Nanobody side chains at the surface of a UPF0102 protein

The target is UPF0102 protein SAMN02745129_3518 from Pseudomonadota, or possibly one domain of it: MTRARGDWAEQRACDFLQAQGLTPLARNVHCRFGEVDLVMQASNQLVFVEVKYRRSGGFGGASAAVTPAKQQKLRLAAQWYLQQHGWEDRPCRFDVVAMTGEHIDWIENAF

The starting binder is a nanobody (VHH) of 121 residues: EVQLVESGGGTVQPGGSLRLSCEVSGTIDNIQTMGWDRQAPGKQRELVATILKSGALYYADSVKGRFAISRDKDKNTVYLEMNNLKPEDTAVYYCDVEQKDRETGELTESWGQGTQVTVSS

In silico complex, binder last:
């Protein structure tokens, strides 16, 4: 996926989540050992979002699946983000926004 | 400022073990992560292992199950235990810290001078 295509998917996921009442806090959070596509806020809870995009595929139900290795990298990047902001004590969760063509599947508490 | 002094490098045969140490002194209360990088001749420097302030651990895929990072907060020392060493582990190993400036919030990285690890038959 090219950078322009990835930026498009992340923006569309962000817009979708905003329409659901979430507030964007950060995008493309990177550290040396992982990354988080979107950081959103739902009331008092921080929501770390993995954005997945496919035009089509044989992994329909599995399109929202995040491998254990990716889950660990996302958890580490989230912990790093919390440290930077002094937010270690805030409740958080991990969501997936899986996009297949024009369809959006939002999975709360995906892992 | 921090000062980083690595030690424990050397030459070993394949399958051997080494334990690297890094003593950290100076301004240490703002350290966010501590870890180890390595750089082989002609290659880019790569992250090997990191320990977060929370105690969470990261390992590069090439070293998982063989290397172990730990720290002694009382001595401000981070260790890298390297087991089952392979020729591709040959590199200069650098202790690495990430600090947050309390006044500006800027994140910076500091490295030591490095310690050589050579794995050869």

Numbering runs sequentially along each chain and follows no antibody scheme. All structures and binding effects here are model predictions, so experiments might show something different.

The target site comprises the helical residues Gln72, Leu76, Gln79, Trp80, Gln83, Gln84 and His85, and the loop residues Arg32, Phe33 and Glu88. At the start, the binder's CDR2 loop lies against target Phe33 and the stretch from Leu76 to Gln83, CDR1 reaches Gln83, and CDR3 meets Trp80 and Gln84. Binder Asp37, Asp96 and Glu109 form salt bridges with target Arg32. Each mutant is built on the current lead, the best design so far, and compared with it.

1. In the p.Glu98Gln mutant, recognition of the target is predicted to be poorer. Binder Glu98, in CDR3, rests against target Trp80 and hydrogen bonds to it, whereas the mutant has no reliable modelled placement. Glutamine keeps the size but lacks the charge, so a carboxylate may be the better partner for the indole NH. The starting design remains the current lead.

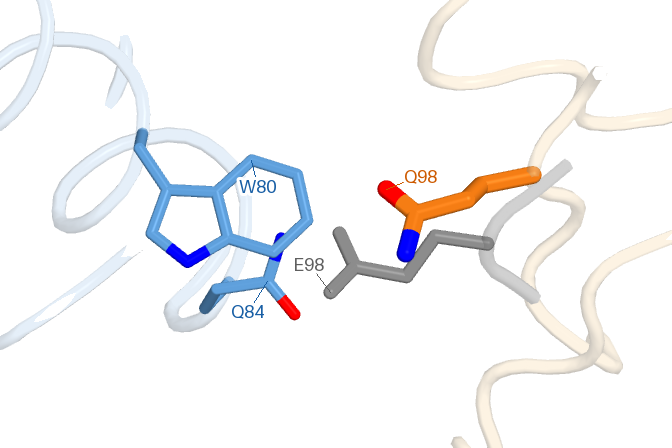
The p.Glu98Gln change, with the old side chain in gray, the new one in orange, and target Trp80 and Gln84 in blue. In every panel, a dashed line is a polar contact in that particular model; the text follows the consensus of the predictions, so the two can differ.

2. The p.Ser54Leu mutant is predicted to associate more readily than the current lead. This CDR2 position trades a hydrogen bond to target Gln79 for packing against Gln79, Gln83 and Glu88, and keeps its backbone bond to Gln83. Leucine probably suits the methylene groups of these polar side chains. Elsewhere, binder Gln32, Thr33 and Gly55 gain contacts, while Glu98 loses its packing on target Trp80. The change is carried forward.

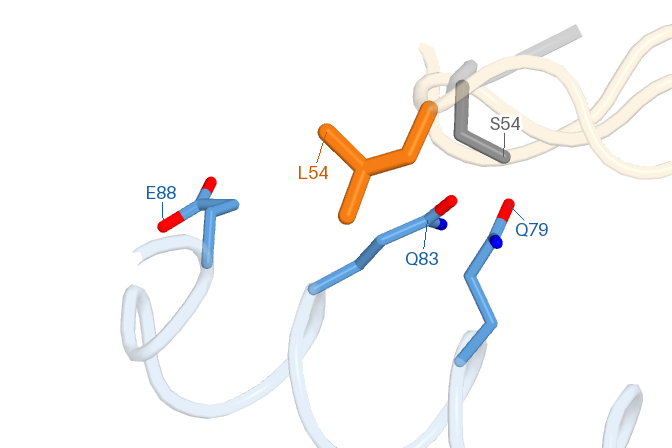
The p.Ser54Leu change beside target Gln79, Gln83 and Glu88.

3. The mutant with p.Leu54Ser, p.Ala56Leu, p.Leu107Ile and p.Thr108Pro looks, in the model, like a far worse binder than the current lead. Beforehand, binder Leu54 and Ala56 lie against target Gln79, and binder Leu107 against target Trp80 and Gln84; Thr108 has no lasting partner. The mutant cannot be placed with confidence. Undoing the helpful leucine probably contributes, but the effects cannot be separated, and all are dropped.

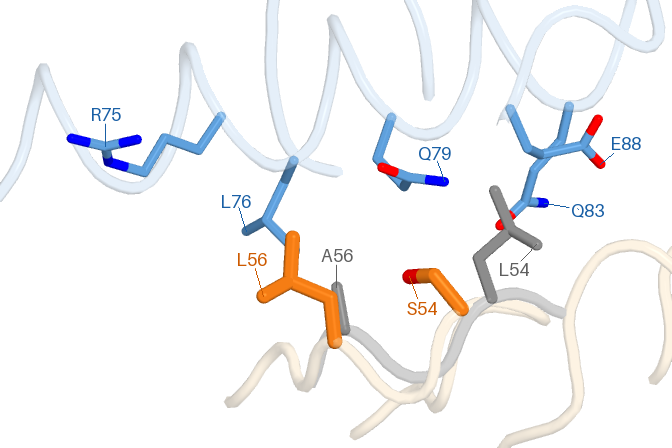
The p.Leu54Ser and p.Ala56Leu changes with target Arg75, Leu76, Gln79, Gln83 and Glu88.

4. With p.Leu52Pro, p.Gly55Phe, p.Leu57Ser and p.Tyr58Arg, predicted recognition is far poorer. In the current lead, CDR2 residues Leu52 and Tyr58 cover target Phe33, while the backbones of binder Gly55 and Leu57 bond to target Gln79 and Gln72, respectively. No dependable pose emerges for the mutant, which is discarded. It may both lose hydrophobic packing and distort the loop.

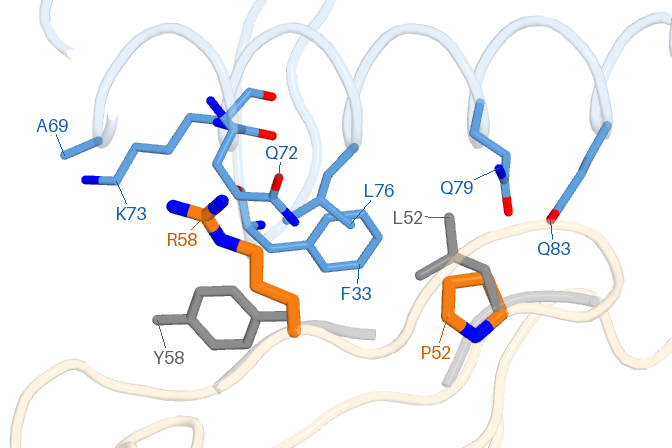
The p.Leu52Pro and p.Tyr58Arg changes, laid onto the earlier design's pose, near target Phe33, Gln72, Leu76 and Gln79.

5. The mutant with p.Lys53Glu and p.Leu107Lys is expected to associate far less readily than the current lead. Binder Lys53 originally engages target Gln83, and binder Leu107 covers target Trp80 and Gln84; the new arrangement is too uncertain to read. Plausibly, a glutamate is repelled by target Glu88, or a lysine is costly to bury against Trp80. Neither change is kept.

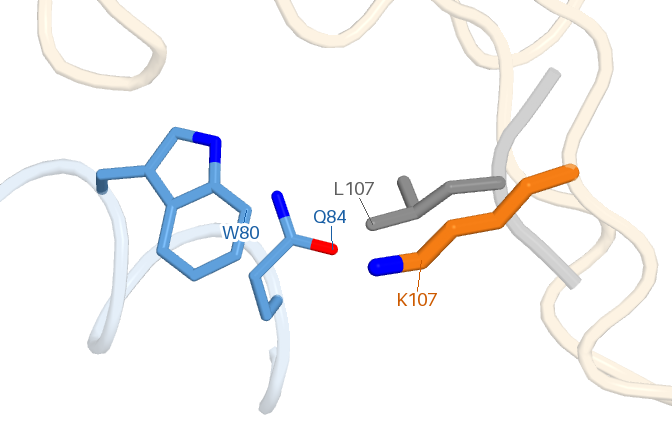
The p.Leu107Lys change, laid onto the earlier design's pose, with target Trp80 and Gln84.

6. The mutant with p.Ala56Gly and p.Leu57Ile looks like a better binder in the prediction. Binder position 56 gives up its packing on target Gln79, but the backbone hydrogen bonds from positions 56 and 57 to target Gln79 and Gln72 persist. Binder Thr50 gains contact with target Phe33, and binder Leu52 with target Leu76, suggesting that CDR2 settles more snugly. Both changes enter the current lead, with neither credited alone.

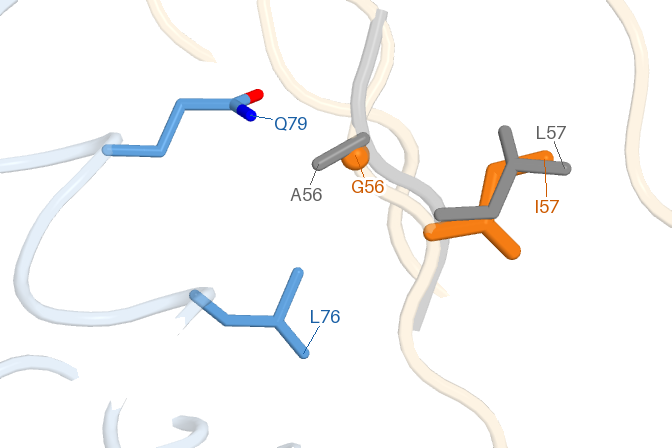
The p.Ala56Gly and p.Leu57Ile changes beside target Leu76 and Gln79.

7. With p.Leu54Ser and p.Glu98Thr, computed recognition is far poorer. Binder Ser54 hydrogen bonds to target Gln83 but lacks leucine's packing, and the shorter Thr98 loses the bond to target Trp80. Binder Leu52 and Lys53 also shed some packing. The helix seems to be held more loosely by both CDR2 and CDR3, and the current lead stands.

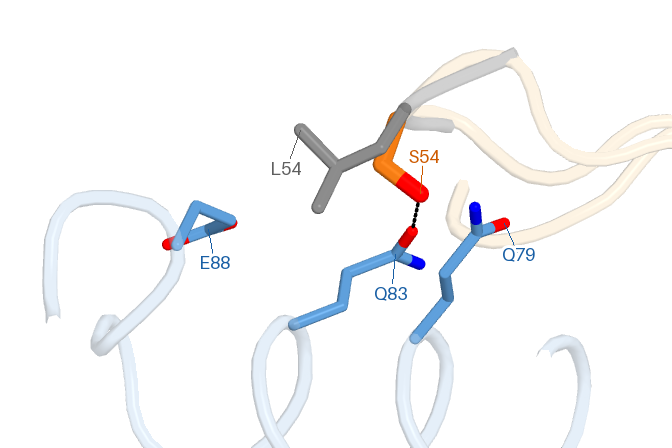
The p.Leu54Ser change with target Gln79, Gln83 and Glu88.

8. The mutant with p.Ile28Thr, p.Lys53Arg, p.Asp96Gly and p.Glu103Arg is predicted to associate more readily than the current lead. Binder Arg53 keeps lysine's contacts with target Gln83, adding a hydrogen bond to that residue's backbone and a salt bridge to target Glu88. Binder positions 28 and 103 have no steady partner before or after. The salt bridges from binder positions 96 and 109 to target Arg32 disappear, as do hydrogen bonds from binder Gln32 and Ile57 to target Gln84 and Gln72. Arginine's broad guanidinium group is a plausible source of the gain, though no mutant isolates it. All four changes are carried forward.

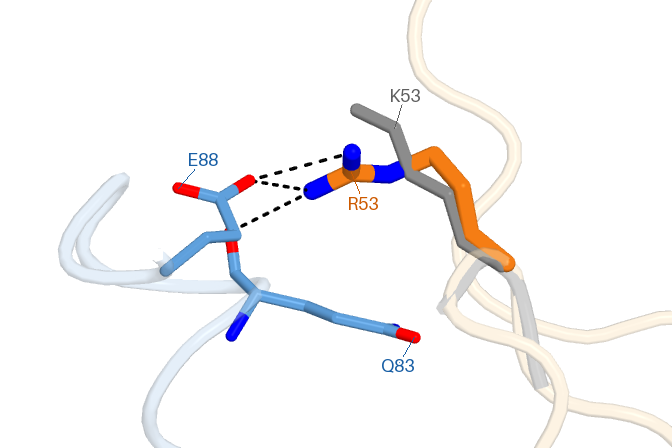
The p.Lys53Arg change beside target Gln83 and Glu88.

9. The mutant with p.Asp29Arg and p.Arg102Pro looks, as modelled, like neither a better nor a worse binder. These CDR1 and CDR3 positions make no lasting contact in either form, which may explain why such drastic substitutions are tolerated. Binder Gln32 loses a hydrogen bond to target Gln83 at no evident cost. The current lead is retained.

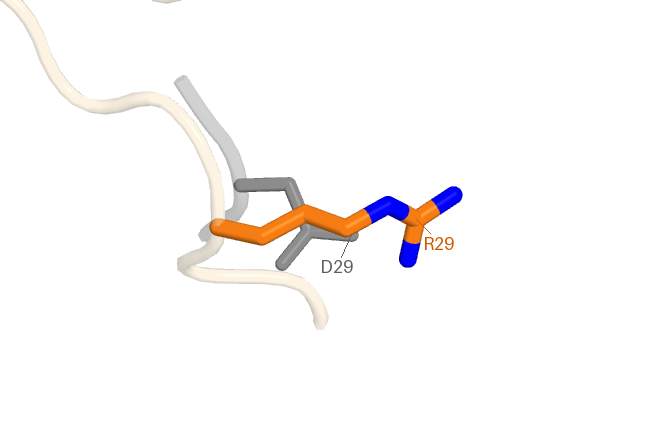
The p.Asp29Arg change, with no target residue close enough to draw.

10. With p.Leu54Ala and p.Glu98Ile, recognition is predicted to be far poorer. Binder Ala54 keeps the backbone bond to target Gln83 but packs only against Gln79. Binder Ile98 still touches target Trp80, yet its side chain cannot accept a hydrogen bond. Binder Thr33 and Thr50 also leave target Phe33. Lost bulk and lost polarity may both matter, and the pair is dropped.

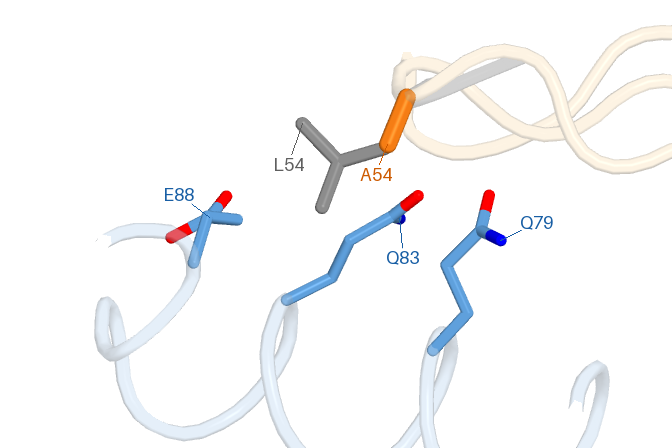
The p.Leu54Ala change near target Gln79, Gln83 and Glu88.

11. The p.Leu107Phe mutant is expected to associate less readily than the current lead. Like leucine, phenylalanine at this CDR3 position lies against target Trp80 and Gln84. Binder Gln32 loses a hydrogen bond to target Gln83, but mutant 9 tolerates that loss, so the contacts do not explain the result. A rigid ring may simply fit less well. Leucine stays.

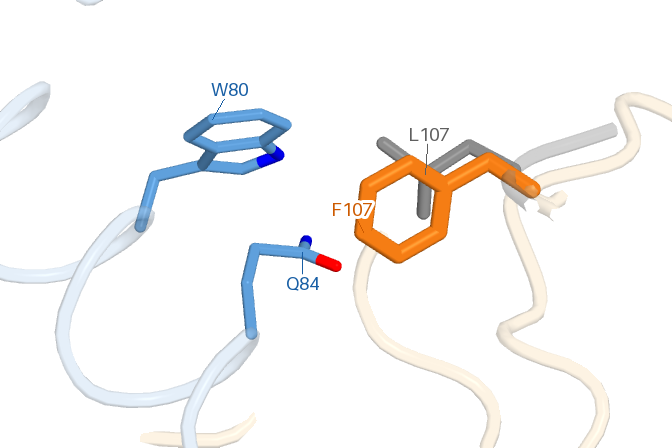
The p.Leu107Phe change beside target Trp80 and Gln84.

12. The mutant with p.Asp29Arg and p.Met34Lys looks in the model like neither a stronger nor a weaker binder. Neither CDR1 position engages the target steadily, before or after, so the added positive charge presumably finds no partner. The changes are not adopted.

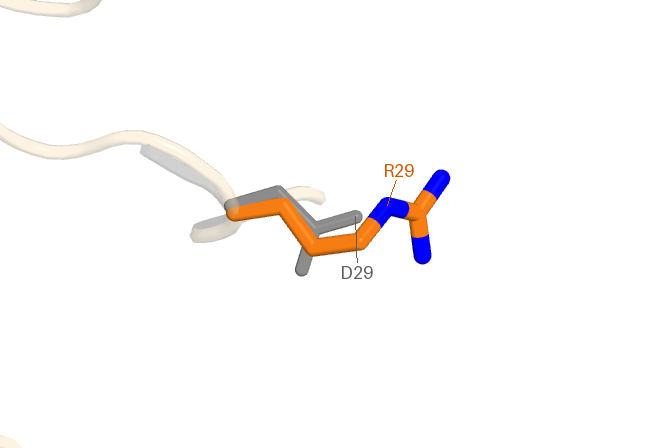
The p.Asp29Arg change, with no target residue near enough to appear.

13. With p.Met34Lys and p.Glu109Asn, predicted recognition is intact, about level with the current lead. Binder position 34 remains out of contact. Glu109, in CDR3, only grazes target Arg32 by this stage, so asparagine probably forfeits little by losing touch with it. The current lead is unchanged.

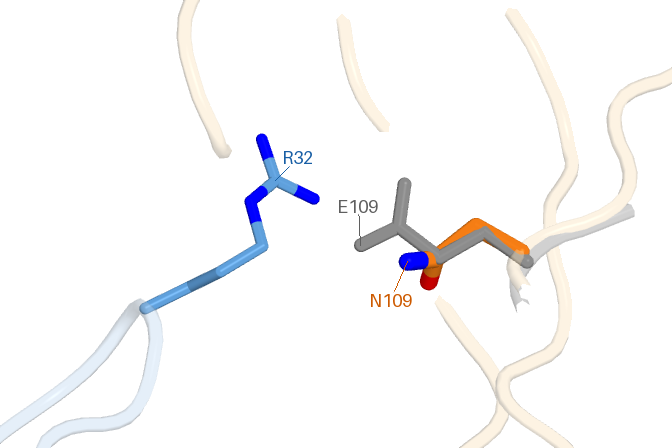
The p.Glu109Asn change with target Arg32.

14. The mutant with p.Leu54Met, p.Gly55Ala, p.Gly56Glu and p.Lys100His is computed to associate far less readily. Binder Met54 keeps leucine's partners, Ala55 loses a faint contact with target Gln79, and Glu56 meets Gln79 through its side chain instead of its backbone. Binder His100 rests on target Gln84 without lysine's hydrogen bond to that backbone. Binder Gln32, Thr33 and Glu98 lose contacts too. Replacing the glycines may strain CDR2, but no single cause is established, and the set is discarded.

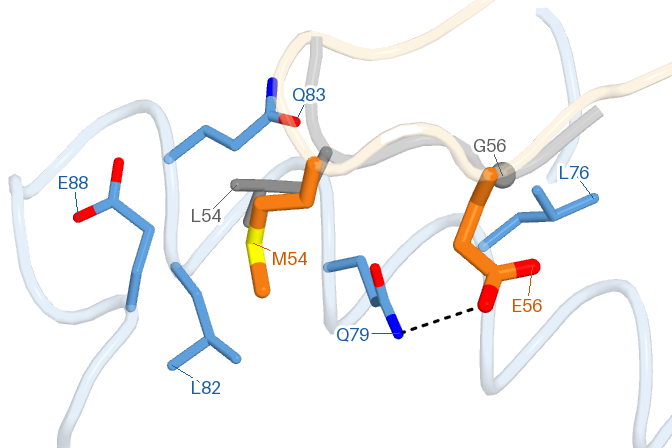
The p.Leu54Met and p.Gly56Glu changes with target Leu76, Gln79, Leu82, Gln83 and Glu88.

15. The mutant with p.Leu54Gln and p.Glu98Tyr looks like a far worse binder in the prediction. Binder Gln54 reaches the same partners as leucine, though it is more polar. Binder Tyr98 abandons target Trp80 and merely brushes target Arg32, while binder Thr33 and Arg53 also lose contacts. Losing the hold on Trp80 is a likely factor, and burying an amide may add to it. Neither change is kept.

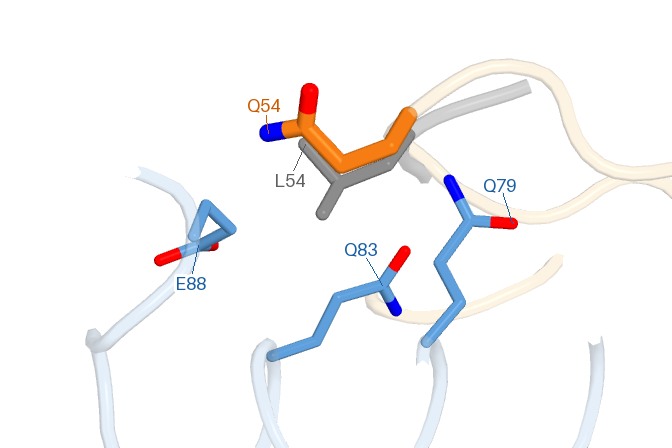
The p.Leu54Gln change beside target Gln79, Gln83 and Glu88.

16. With p.Leu52Val and p.Gly56Ser, modelled recognition is far poorer. The shorter binder Val52 still meets target Phe33 and Gln79 but no longer reaches Trp80. Binder Ser56 adds a side-chain hydrogen bond to target Gln79, and binder Trp111 gains contact with target Arg32. These additions apparently cannot offset the loss of leucine's reach, glycine's flexibility, or both. The pair is dropped.

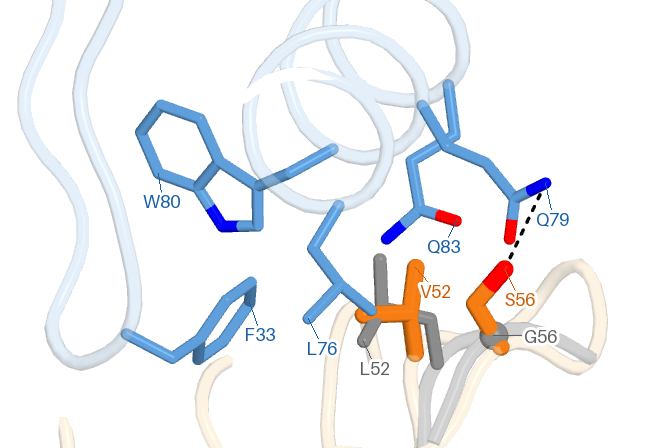
The p.Leu52Val and p.Gly56Ser changes with target Phe33, Leu76, Gln79, Trp80 and Gln83.

The best design overall is mutant 8, which carries p.Ile28Thr, p.Lys53Arg, p.Ser54Leu, p.Ala56Gly, p.Leu57Ile, p.Asp96Gly and p.Glu103Arg. It is predicted to bind far better than the starting nanobody, and its interface is modelled with confidence.

Its sequence is: EVQLVESGGGTVQPGGSLRLSCEVSGTTDNIQTMGWDRQAPGKQRELVATILRLGGIYYADSVKGRFAISRDKDKNTVYLEMNNLKPEDTAVYYCGVEQKDRRTGELTESWGQGTQVTVSS

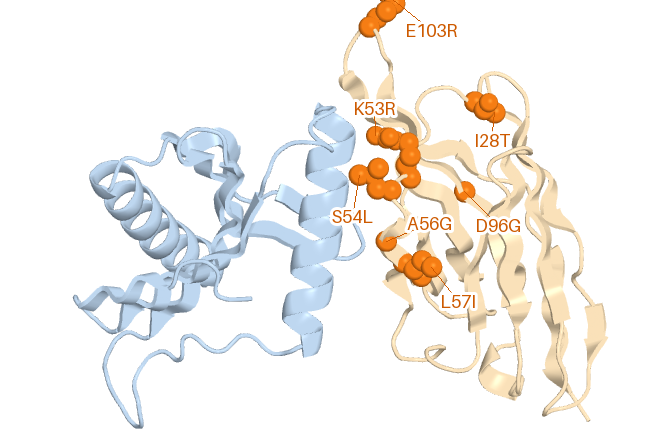
The whole final complex, with the target in pale blue, the binder in pale orange, and side chains that differ from the start as orange spheres.

For this target, the predictions favor a CDR2 that lies closely along the helix. Binder Leu54, against target Gln79, Gln83 and Glu88, has the most direct support. Combined changes suggest a leucine at binder position 52 to span target Phe33 and Trp80, an arginine at 53 to reach target Gln83 and Glu88, and glycines at 55 and 56. Binder Thr33, Thr50 and Tyr58 complete the packing around target Phe33.

In CDR3, the predictions favor glutamate at 98 and leucine at 107, both against target Trp80, while Lys100 bonds to the backbone of target Gln84. Binder Asp37 keeps its salt bridge with target Arg32, but the acids at binder positions 96 and 109 appear dispensable, and positions 29, 34 and 102 tolerate the substitutions tried. The predictions argue against shortening the leucines at binder positions 52 and 54, enlarging the CDR2 glycines, removing the carboxylate at 98, or placing an aromatic ring at 107.